# Side-chain replacements in a nanobody against a DUF2185 protein

The target is a DUF2185 domain-containing protein from the Terrabacteria group.

Target sequence: MEINKEWKFNDVENTAVFTTMQVINEDMPILYVSHDEEDGAWQFHHGENINIEDAMIVSLAHMVYLDGTLTQLVDLPLGWIATRKSINDSWKKERK

Starting nanobody, numbered sequentially rather than by an antibody scheme: EVQLLESGGGLVQPGGSLRLSCAASGRSIILFSMAWFRQAPGKERELVSEIYVQGGTNYADSVKGRFTISRDNSKNTLYLQMNSLKPEDTAVYYCNARLTFAGLTADYWGQGTLVTVSS

A model of the two together, with the target as the first chain:
Amino acid sequence: MEINKEWKFNDVENTAVFTTMQVINEDMPILYVSHDEEDGAWQFHHGENINIEDAMIVSLAHMVYLDGTLTQLVDLPLGWIATRKSINDSWKKERK
Amino acid sequence: EVQLLESGGGLVQPGGSLRLSCAASGRSIILFSMAWFRQAPGKERELVSEIYVQGGTNYADSVKGRFTISRDNSKNTLYLQMNSLKPEDTAVYYCNARLTFAGLTADYWGQGTLVTVSS
Repeated sequence: MEINKEWKFNDVENTAVFTTMQVINEDMPILYVSHDEEDGAWQFHHGENINIEDAMIVSLAHMVYLDGTLTQLVDLPLGWIATRKSINDSWKKERK
Repeated sequence: EVQLLESGGGLVQPGGSLRLSCAASGRSIILFSMAWFRQAPGKERELVSEIYVQGGTNYADSVKGRFTISRDNSKNTLYLQMNSLKPEDTAVYYCNARLTFAGLTADYWGQGTLVTVSS
């Protein structure tokens, strides 16, 4: 299967995005994504038991490298979230 | 935990300039929307300017064209360049950092720096 390596987000590869130490350091799955209207930021995290102290900034490219299914969310509008029950489930998109 | 320390306030004549600094410690300011607020004697605290995580800025109408907000992430410091100062700008100026993450909000405030514009 050919893997498409073309950058698909409108945001540039080095765009600062939020995630958690658990996603980065503990390999927890990305189960919650938001594209926030307030500040335009993307947030990616493991969905439950999130503490504000766990917040990290990484590049958008780093997140896409960790989980290619994030490219399914390139059209997620400002003010919307995407969630899934596990890495094996489809993204459910909804307005926040 | 974030600590914010403002500096650069003082007494200045109308038409003069000041540059306020807000040094942050504890966490990187790249995580935060940063802002300057001010409170004049007998008045409510009001937003002066803000700079968002992604770099956009906003200004109160009363300061547009005279004040410039900026930040230097490498120095973990927020700035407010204030030009063409007027007596109406006299106030205590406060630095604010806000992090909104995963539906949670944390706000941090400095103790303020006094700006007096007087002839």

Every structure and outcome here reflects a computer model's view of the interface, not a laboratory measurement.

1. With p.Tyr52Asp, p.Gln54Asn, p.Leu104Gln and p.Ala106Asp, is predicted binding tightened or loosened? Tightened, by the look of it. In the binder's CDR3, Leu104 only rested against target Asn51 and Ile52, whereas Gln104 keeps the Ile52 contact and uses its amide to hydrogen-bond to the backbone of target Ile50 and Ile52. Binder Asp106 packs against Ile52, which alanine hardly reached. In CDR2, Asn54 preserves a hydrogen bond to the backbone of target Ala16 and adds packing, while position 52 has no lasting contact either way. No replacement can take sole credit, and all four enter the running best.

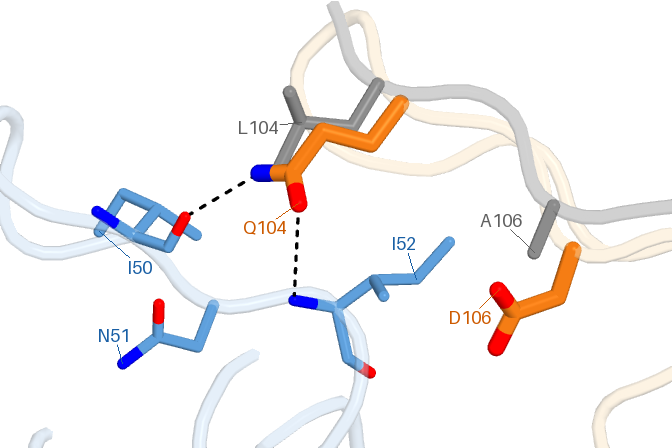
Replacements p.Leu104Gln and p.Ala106Asp, with old side chains in gray, new ones in orange and target Ile50, Asn51 and Ile52 in blue. Only one of the repeated predictions is pictured each time, with dashes for its possible hydrogen bonds; the discussion ignores those that don't recur across predictions.

2. Is the variant with p.Asn54Val, p.Thr100His, p.Phe101Leu and p.Gln104Met predicted to strengthen or weaken binding? To weaken it greatly. The model cannot place this binder reliably, so there are no new contacts to read. Valine and methionine lack the amides of binder Asn54 and Gln104, which may cost hydrogen bonds to the target backbone, but the blame cannot be divided among the four replacements.

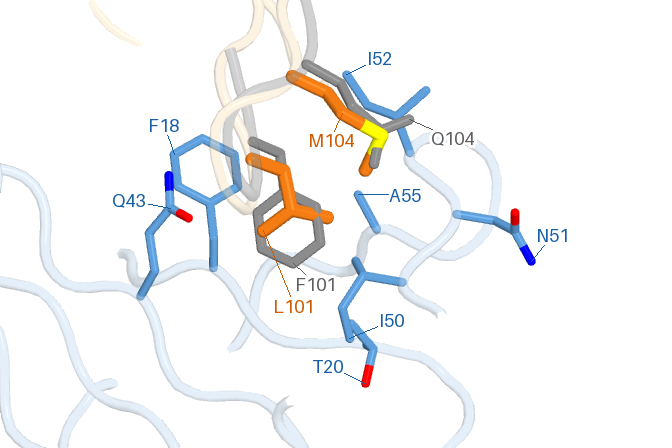
Replacements p.Phe101Leu and p.Gln104Met with target Phe18, Gln43, Ile50, Ile52 and Ala55.

3. Any predicted binding penalty from p.Phe32Tyr? None; it's a bonus. Neither ring at this CDR1 position makes steady contact with the target. Elsewhere, binder Arg27 gains packing and a backbone hydrogen bond at target Glu53, while binder Phe101 loses touch with target His45. The added hydroxyl may act indirectly, perhaps by adjusting how the loop sits. Tyr32 joins the running best.

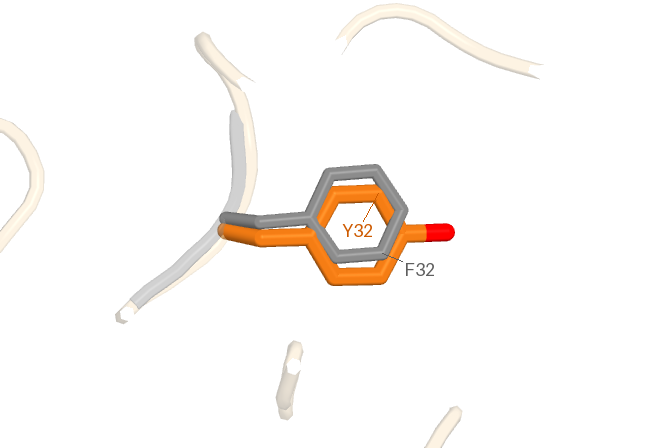
Replacement p.Phe32Tyr, with no target residue near enough to be drawn.

4. Does p.Leu99Val make the modelled association less stable? Yes, it does. Leu99, in the binder's CDR3, spans target Phe18 and Ile52, but the shorter valine reaches only Phe18. Binder Arg27 also lets go of target Glu53, and binder Val53 of target Ile57. Bridging the two hydrophobic side chains probably helps seat the nanobody, and leucine stays.

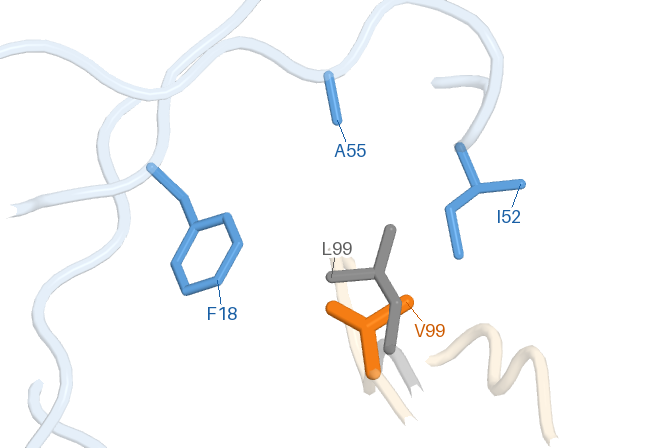
Replacement p.Leu99Val with target Phe18, Ile52 and Ala55.

5. With p.Arg27Lys, is predicted binding tightened or loosened? Seemingly neither. Arg27, in the binder's CDR1, hydrogen-bonds to the backbone of target Ile52 and Glu53 and lies against Glu53. Lysine keeps the positive charge but holds no steady contact. Those hydrogen bonds therefore seem to add little, as can happen where water competes for the same groups. The running best keeps arginine.

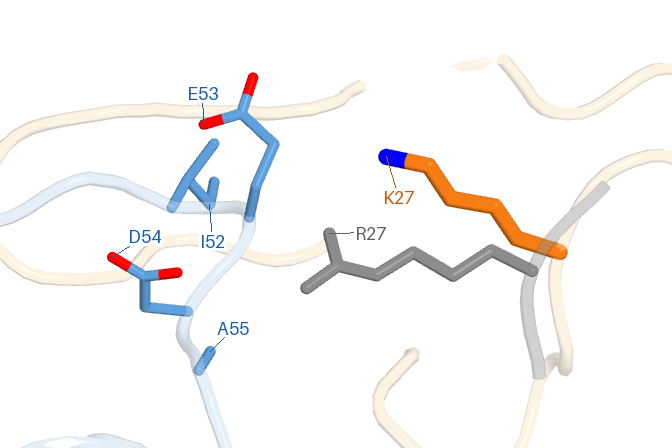
Replacement p.Arg27Lys with target Ile52, Glu53, Asp54 and Ala55.

6. Is the p.Phe101Val variant predicted to strengthen or weaken binding? To weaken it. The ring of Phe101, in the binder's CDR3, nestles among target Phe18, Thr19, Thr20, Gln43, Ile50, Ile52 and Ala55. Valine retains only Phe18. It is hydrophobic too, but apparently too short to fill this pocket, and it is not kept.

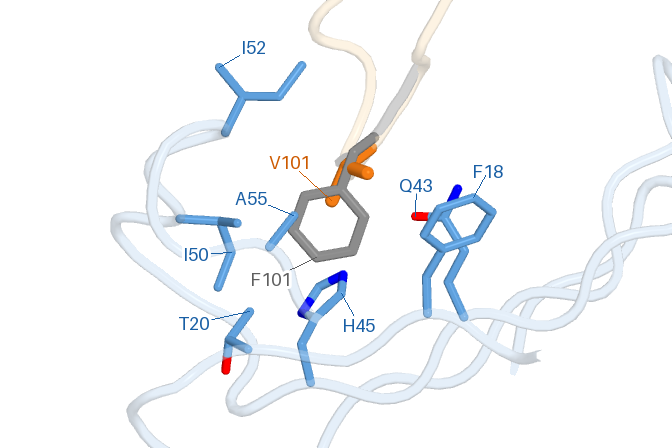
Replacement p.Phe101Val with target Phe18, Thr20, Gln43, His45, Ile50, Ile52 and Ala55.

7. Is there a predicted penalty for p.Leu31Val? No, there is a gain. Leu31, in the binder's CDR1, touched target Phe18, Ala55, Met56 and Ile57, while valine touches just Met56 and Ile57. Binder Arg27 meanwhile picks up a hydrogen bond to the backbone of target Ala55. A compact side chain may let the loop settle more comfortably against this strand, though the contacts alone don't establish why. Val31 is carried into the running best.

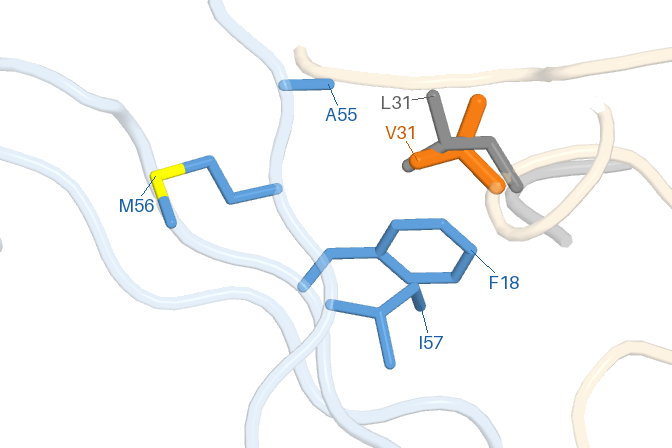
Replacement p.Leu31Val with target Phe18, Ala55, Met56 and Ile57.

8. Do p.Val31Phe, p.Thr100Met, p.Phe101Gln and p.Asp106Glu make the predicted association less stable? Yes, much less stable. No dependable bound arrangement emerges. Glutamine at binder position 101 would bring a polar amide into a largely hydrophobic pocket, and phenylalanine at 31 would add bulk where trimming has just helped. Both are plausible causes, but this variant isolates neither.

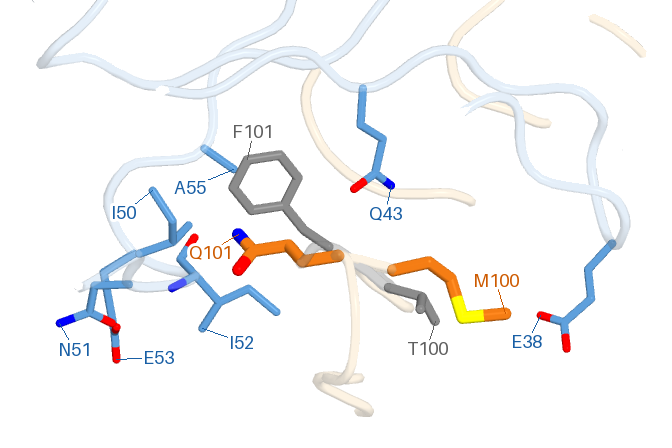
Replacements p.Phe101Gln and p.Thr100Met laid onto the earlier design's pose, with target Glu38, Gln43, Ile50, Ile52 and Ala55.

9. With p.Phe101Val made again, now alongside Val31, is predicted binding tightened or loosened? Loosened, it appears. Binder Val101 once more touches only target Phe18 and gives up the rest of the pocket. Binder Asp106 also ends up near target Glu53, where their negative charges may repel. The gain at position 31 does not seem to make the pocket any less important, so Phe101 stays.

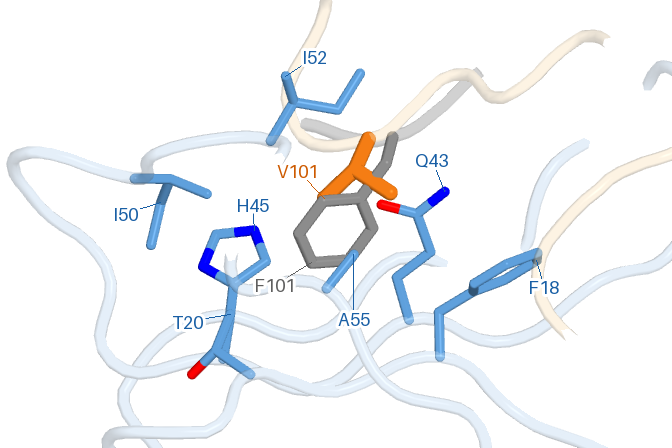
Replacement p.Phe101Val with target Phe18, Thr20, Gln43, Ile50, Ile52 and Ala55.

10. Are p.Arg27Asn, p.Asn54Asp, p.Thr105Ile and p.Asp106Glu together predicted to strengthen or weaken binding? To weaken it sharply. Binder Asn27 loses arginine's hold on target Ile52, Glu53 and Ala55. Little else moves: binder Asp54 still bonds to the backbone of target Ala16, Glu106 still packs against target Ile52, and position 105 still only grazes it. Since lysine lost its contacts at 27 without harm, charge may matter more. This variant removes a positive charge and adds a negative one opposite an acidic target, although that explanation is not tested separately.

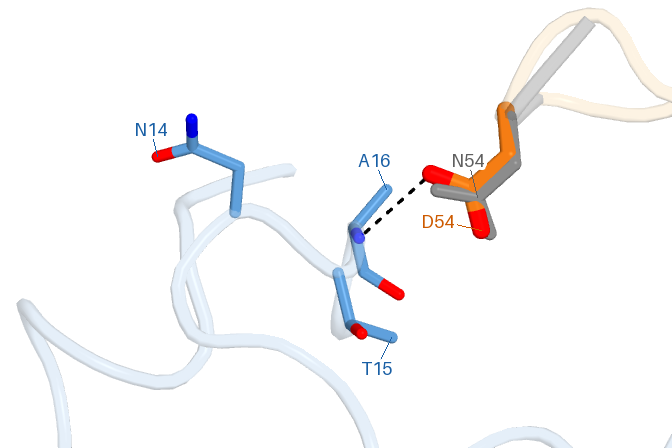
Replacement p.Asn54Asp with target Asn14, Thr15 and Ala16.

11. Any predicted binding penalty from p.Arg27Ser, p.Val31Thr, p.Asn54Pro and p.Thr105Asn? Yes, a heavy one. Binder Ser27 and Pro54 make no lasting contact, so the hydrogen bonds to target Ile52, Glu53, Ala55 and Ala16 from those positions disappear. Binder Thr31 keeps target Met56 and Ile57 and adds Ala55, but brings a hydroxyl to a nonpolar patch. Position 105 remains marginal, and binder Phe101 slips off target Thr19. Losing attachments in both CDR1 and CDR2 may be too much at once.

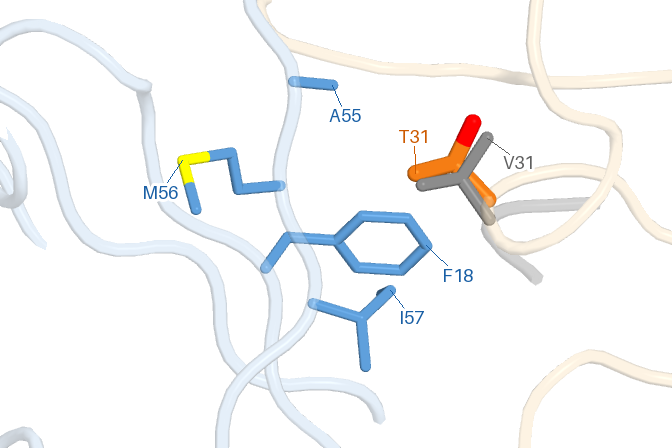
Replacement p.Val31Thr with target Phe18, Ala55, Met56 and Ile57.

12. Do p.Arg27Tyr, p.Val53Ala, p.Phe101Met and p.Ala102Leu destabilize the modelled complex? Yes, severely. The model finds no convincing way to dock this variant. In the running best, binder Val53 covers target Phe18 and Ile57, while binder Ala102 lies against target Ile50 and hydrogen-bonds through its backbone to target Gln43. Shrinking the former could leave a gap and enlarging the latter could crowd the loop, but the replacements at 27 and 101 may contribute too.

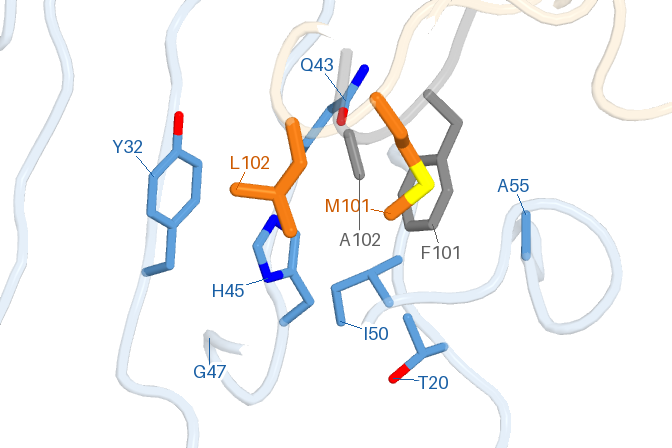
Replacements p.Phe101Met and p.Ala102Leu with target Thr20, Tyr32, Gln43, His45, Ile50 and Ala55.

13. With p.Asn54Met, p.Leu99Ile, p.Thr100Val and p.Asp106Tyr, is predicted binding tightened or loosened? Loosened, and by a lot. Binder Met54 packs against target Thr15 and Ala16 but forfeits the hydrogen bond. Binder Ile99, Val100 and Tyr106 keep their predecessors' contacts, and Val100 adds target Glu38. Elsewhere, binder Val53 leaves target Phe18, Arg27 loses its bond to target Glu53, and Phe101 trades target Thr19 for His45. These scattered shifts suggest a poorer overall fit without singling out a cause.

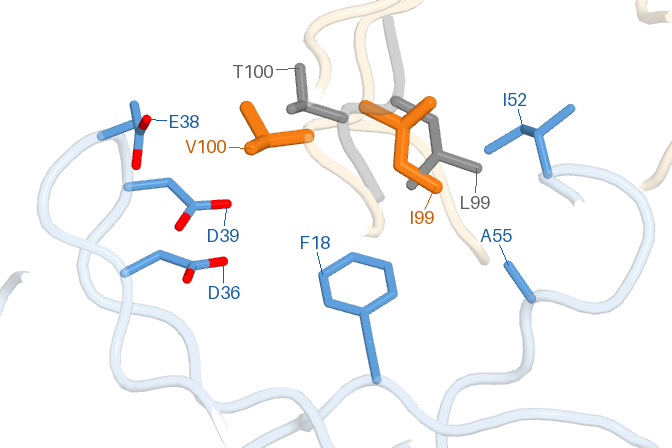
Replacements p.Leu99Ile and p.Thr100Val with target Phe18, Glu38, Ile52 and Ala55.

14. Is the p.Phe101Ser variant predicted to strengthen or weaken binding? To weaken it drastically. This replacement alone leaves the model unsure where the nanobody sits. Small, polar serine offers almost nothing to the pocket lined by target Phe18, Ile50, Ile52 and Ala55, which suggests that hydrophobic burial at binder position 101 anchors the interface.

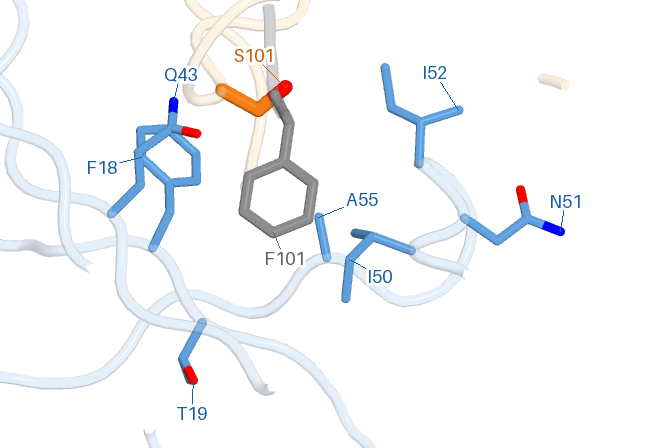
Replacement p.Phe101Ser laid onto the earlier design's pose, with target Phe18, Thr19, Gln43, Ile50, Ile52 and Ala55.

15. Do p.Arg27Gly, p.Asn54His, p.Leu99Thr and p.Asp106Asn carry a predicted penalty? Yes, a large one. Binder His54 preserves the interactions with target Ala16, but Gly27 has no steady contact, Thr99 keeps target Ile52 while losing Phe18, and Asn106 only brushes Ile52. Neighbouring contacts shuffle as well, with binder Val31 leaving target Met56 for Ala55 and binder Val53 leaving target Ile57. The broken bridge at 99 echoes the valine variant and is probably part of the cost.

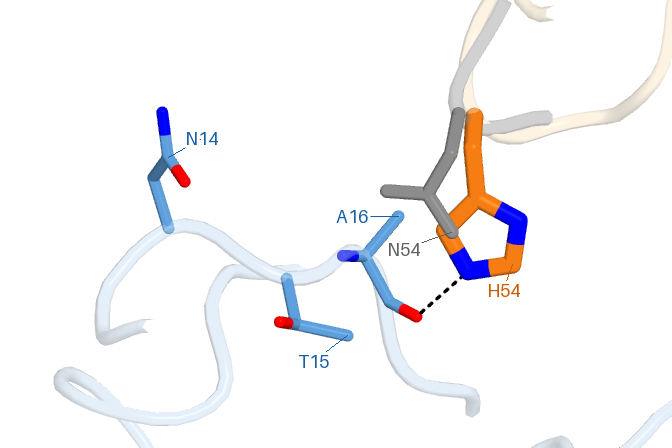
Replacement p.Asn54His with target Asn14, Thr15 and Ala16.

16. Does p.Leu99Pro make the predicted association less stable? Yes, far less stable. Where binder Leu99 linked target Phe18 and Ile52, the model now offers no trustworthy placement at all. Proline lacks leucine's reach, restricts the backbone and has no amide hydrogen, so it may also distort the stretch of CDR3 that presents Phe101.

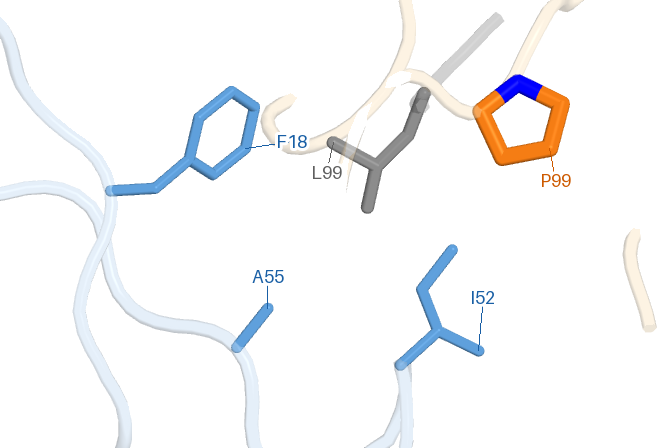
Replacement p.Leu99Pro with target Phe18, Ile52 and Ala55.

17. With p.Thr100Val alone, is predicted binding tightened or loosened? Neither, as far as the model can tell. Binder position 100 hydrogen-bonds to target Gln43 through its backbone, and similarly shaped valine does so just as threonine did. The hydroxyl seems dispensable, so this replacement is unlikely to explain variant 13 by itself. The running best keeps threonine.

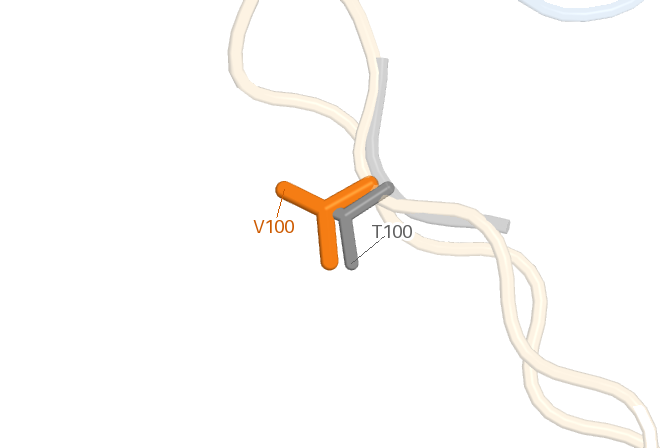
Replacement p.Thr100Val, with no target residue within drawing range.

18. Is the p.Phe101Leu variant predicted to strengthen or weaken binding? Neither; predicted binding stays about the same. Binder Leu101 gives up target Phe18, Thr19, Thr20 and Gln43 but holds Ile50, Ile52 and Ala55, the hydrophobic residues valine missed. Binder Arg27 loses its bond to target Ala55. Reaching that side of the pocket appears to matter more than having an aromatic ring, which also shifts suspicion in variant 2 toward the other replacements or their combination. Phe101 is retained.

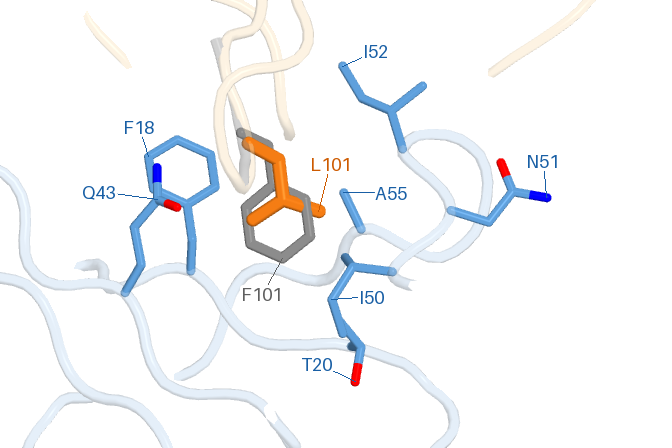
Replacement p.Phe101Leu with target Phe18, Thr20, Gln43, Ile50, Ile52 and Ala55.

The best design overall is variant 7, carrying p.Leu31Val, p.Phe32Tyr, p.Tyr52Asp, p.Gln54Asn, p.Leu104Gln and p.Ala106Asp. It is predicted to bind far better than the starting nanobody, with a confidently modelled interface.

Final sequence: EVQLLESGGGLVQPGGSLRLSCAASGRSIIVYSMAWFRQAPGKERELVSEIDVNGGTNYADSVKGRFTISRDNSKNTLYLQMNSLKPEDTAVYYCNARLTFAGQTDDYWGQGTLVTVSS

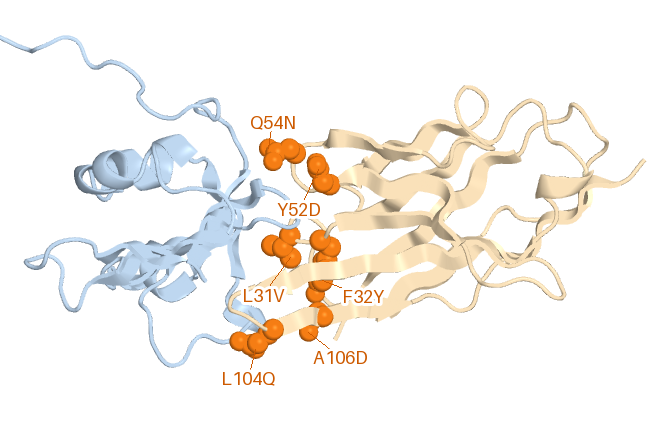
The whole final complex, with the target in pale blue, the binder in pale orange and side chains that differ from the start as orange spheres.

What does this target want from a binder? Above all, the predictions favor hydrophobic side chains with enough reach in CDR3: phenylalanine or leucine at binder position 101, meeting target Ile50, Ile52 and Ala55, and leucine at 99, bridging target Phe18 and Ile52. Beside that core, they favor compact Val31 against target Met56 and Ile57, and Tyr32, which seems to help indirectly. Binder Val53 completes the packing on target Phe18 and Ile57.

Around the edge, the favored design uses binder Asn54 and Gln104 to hydrogen-bond to the target backbone and Asp106 to pack against target Ile52, though these arrived together with Asp52 and their separate worth is unknown. Binder positions 100 and 102 meet target Gln43 through their backbones, and 100 accepts threonine or valine. Position 27 accepts arginine or lysine, and every variant that removed its positive charge fared much worse, always alongside other replacements.

The predictions argue against valine or serine at 101, valine or proline at 99, and giving up several edge hydrogen bonds at once.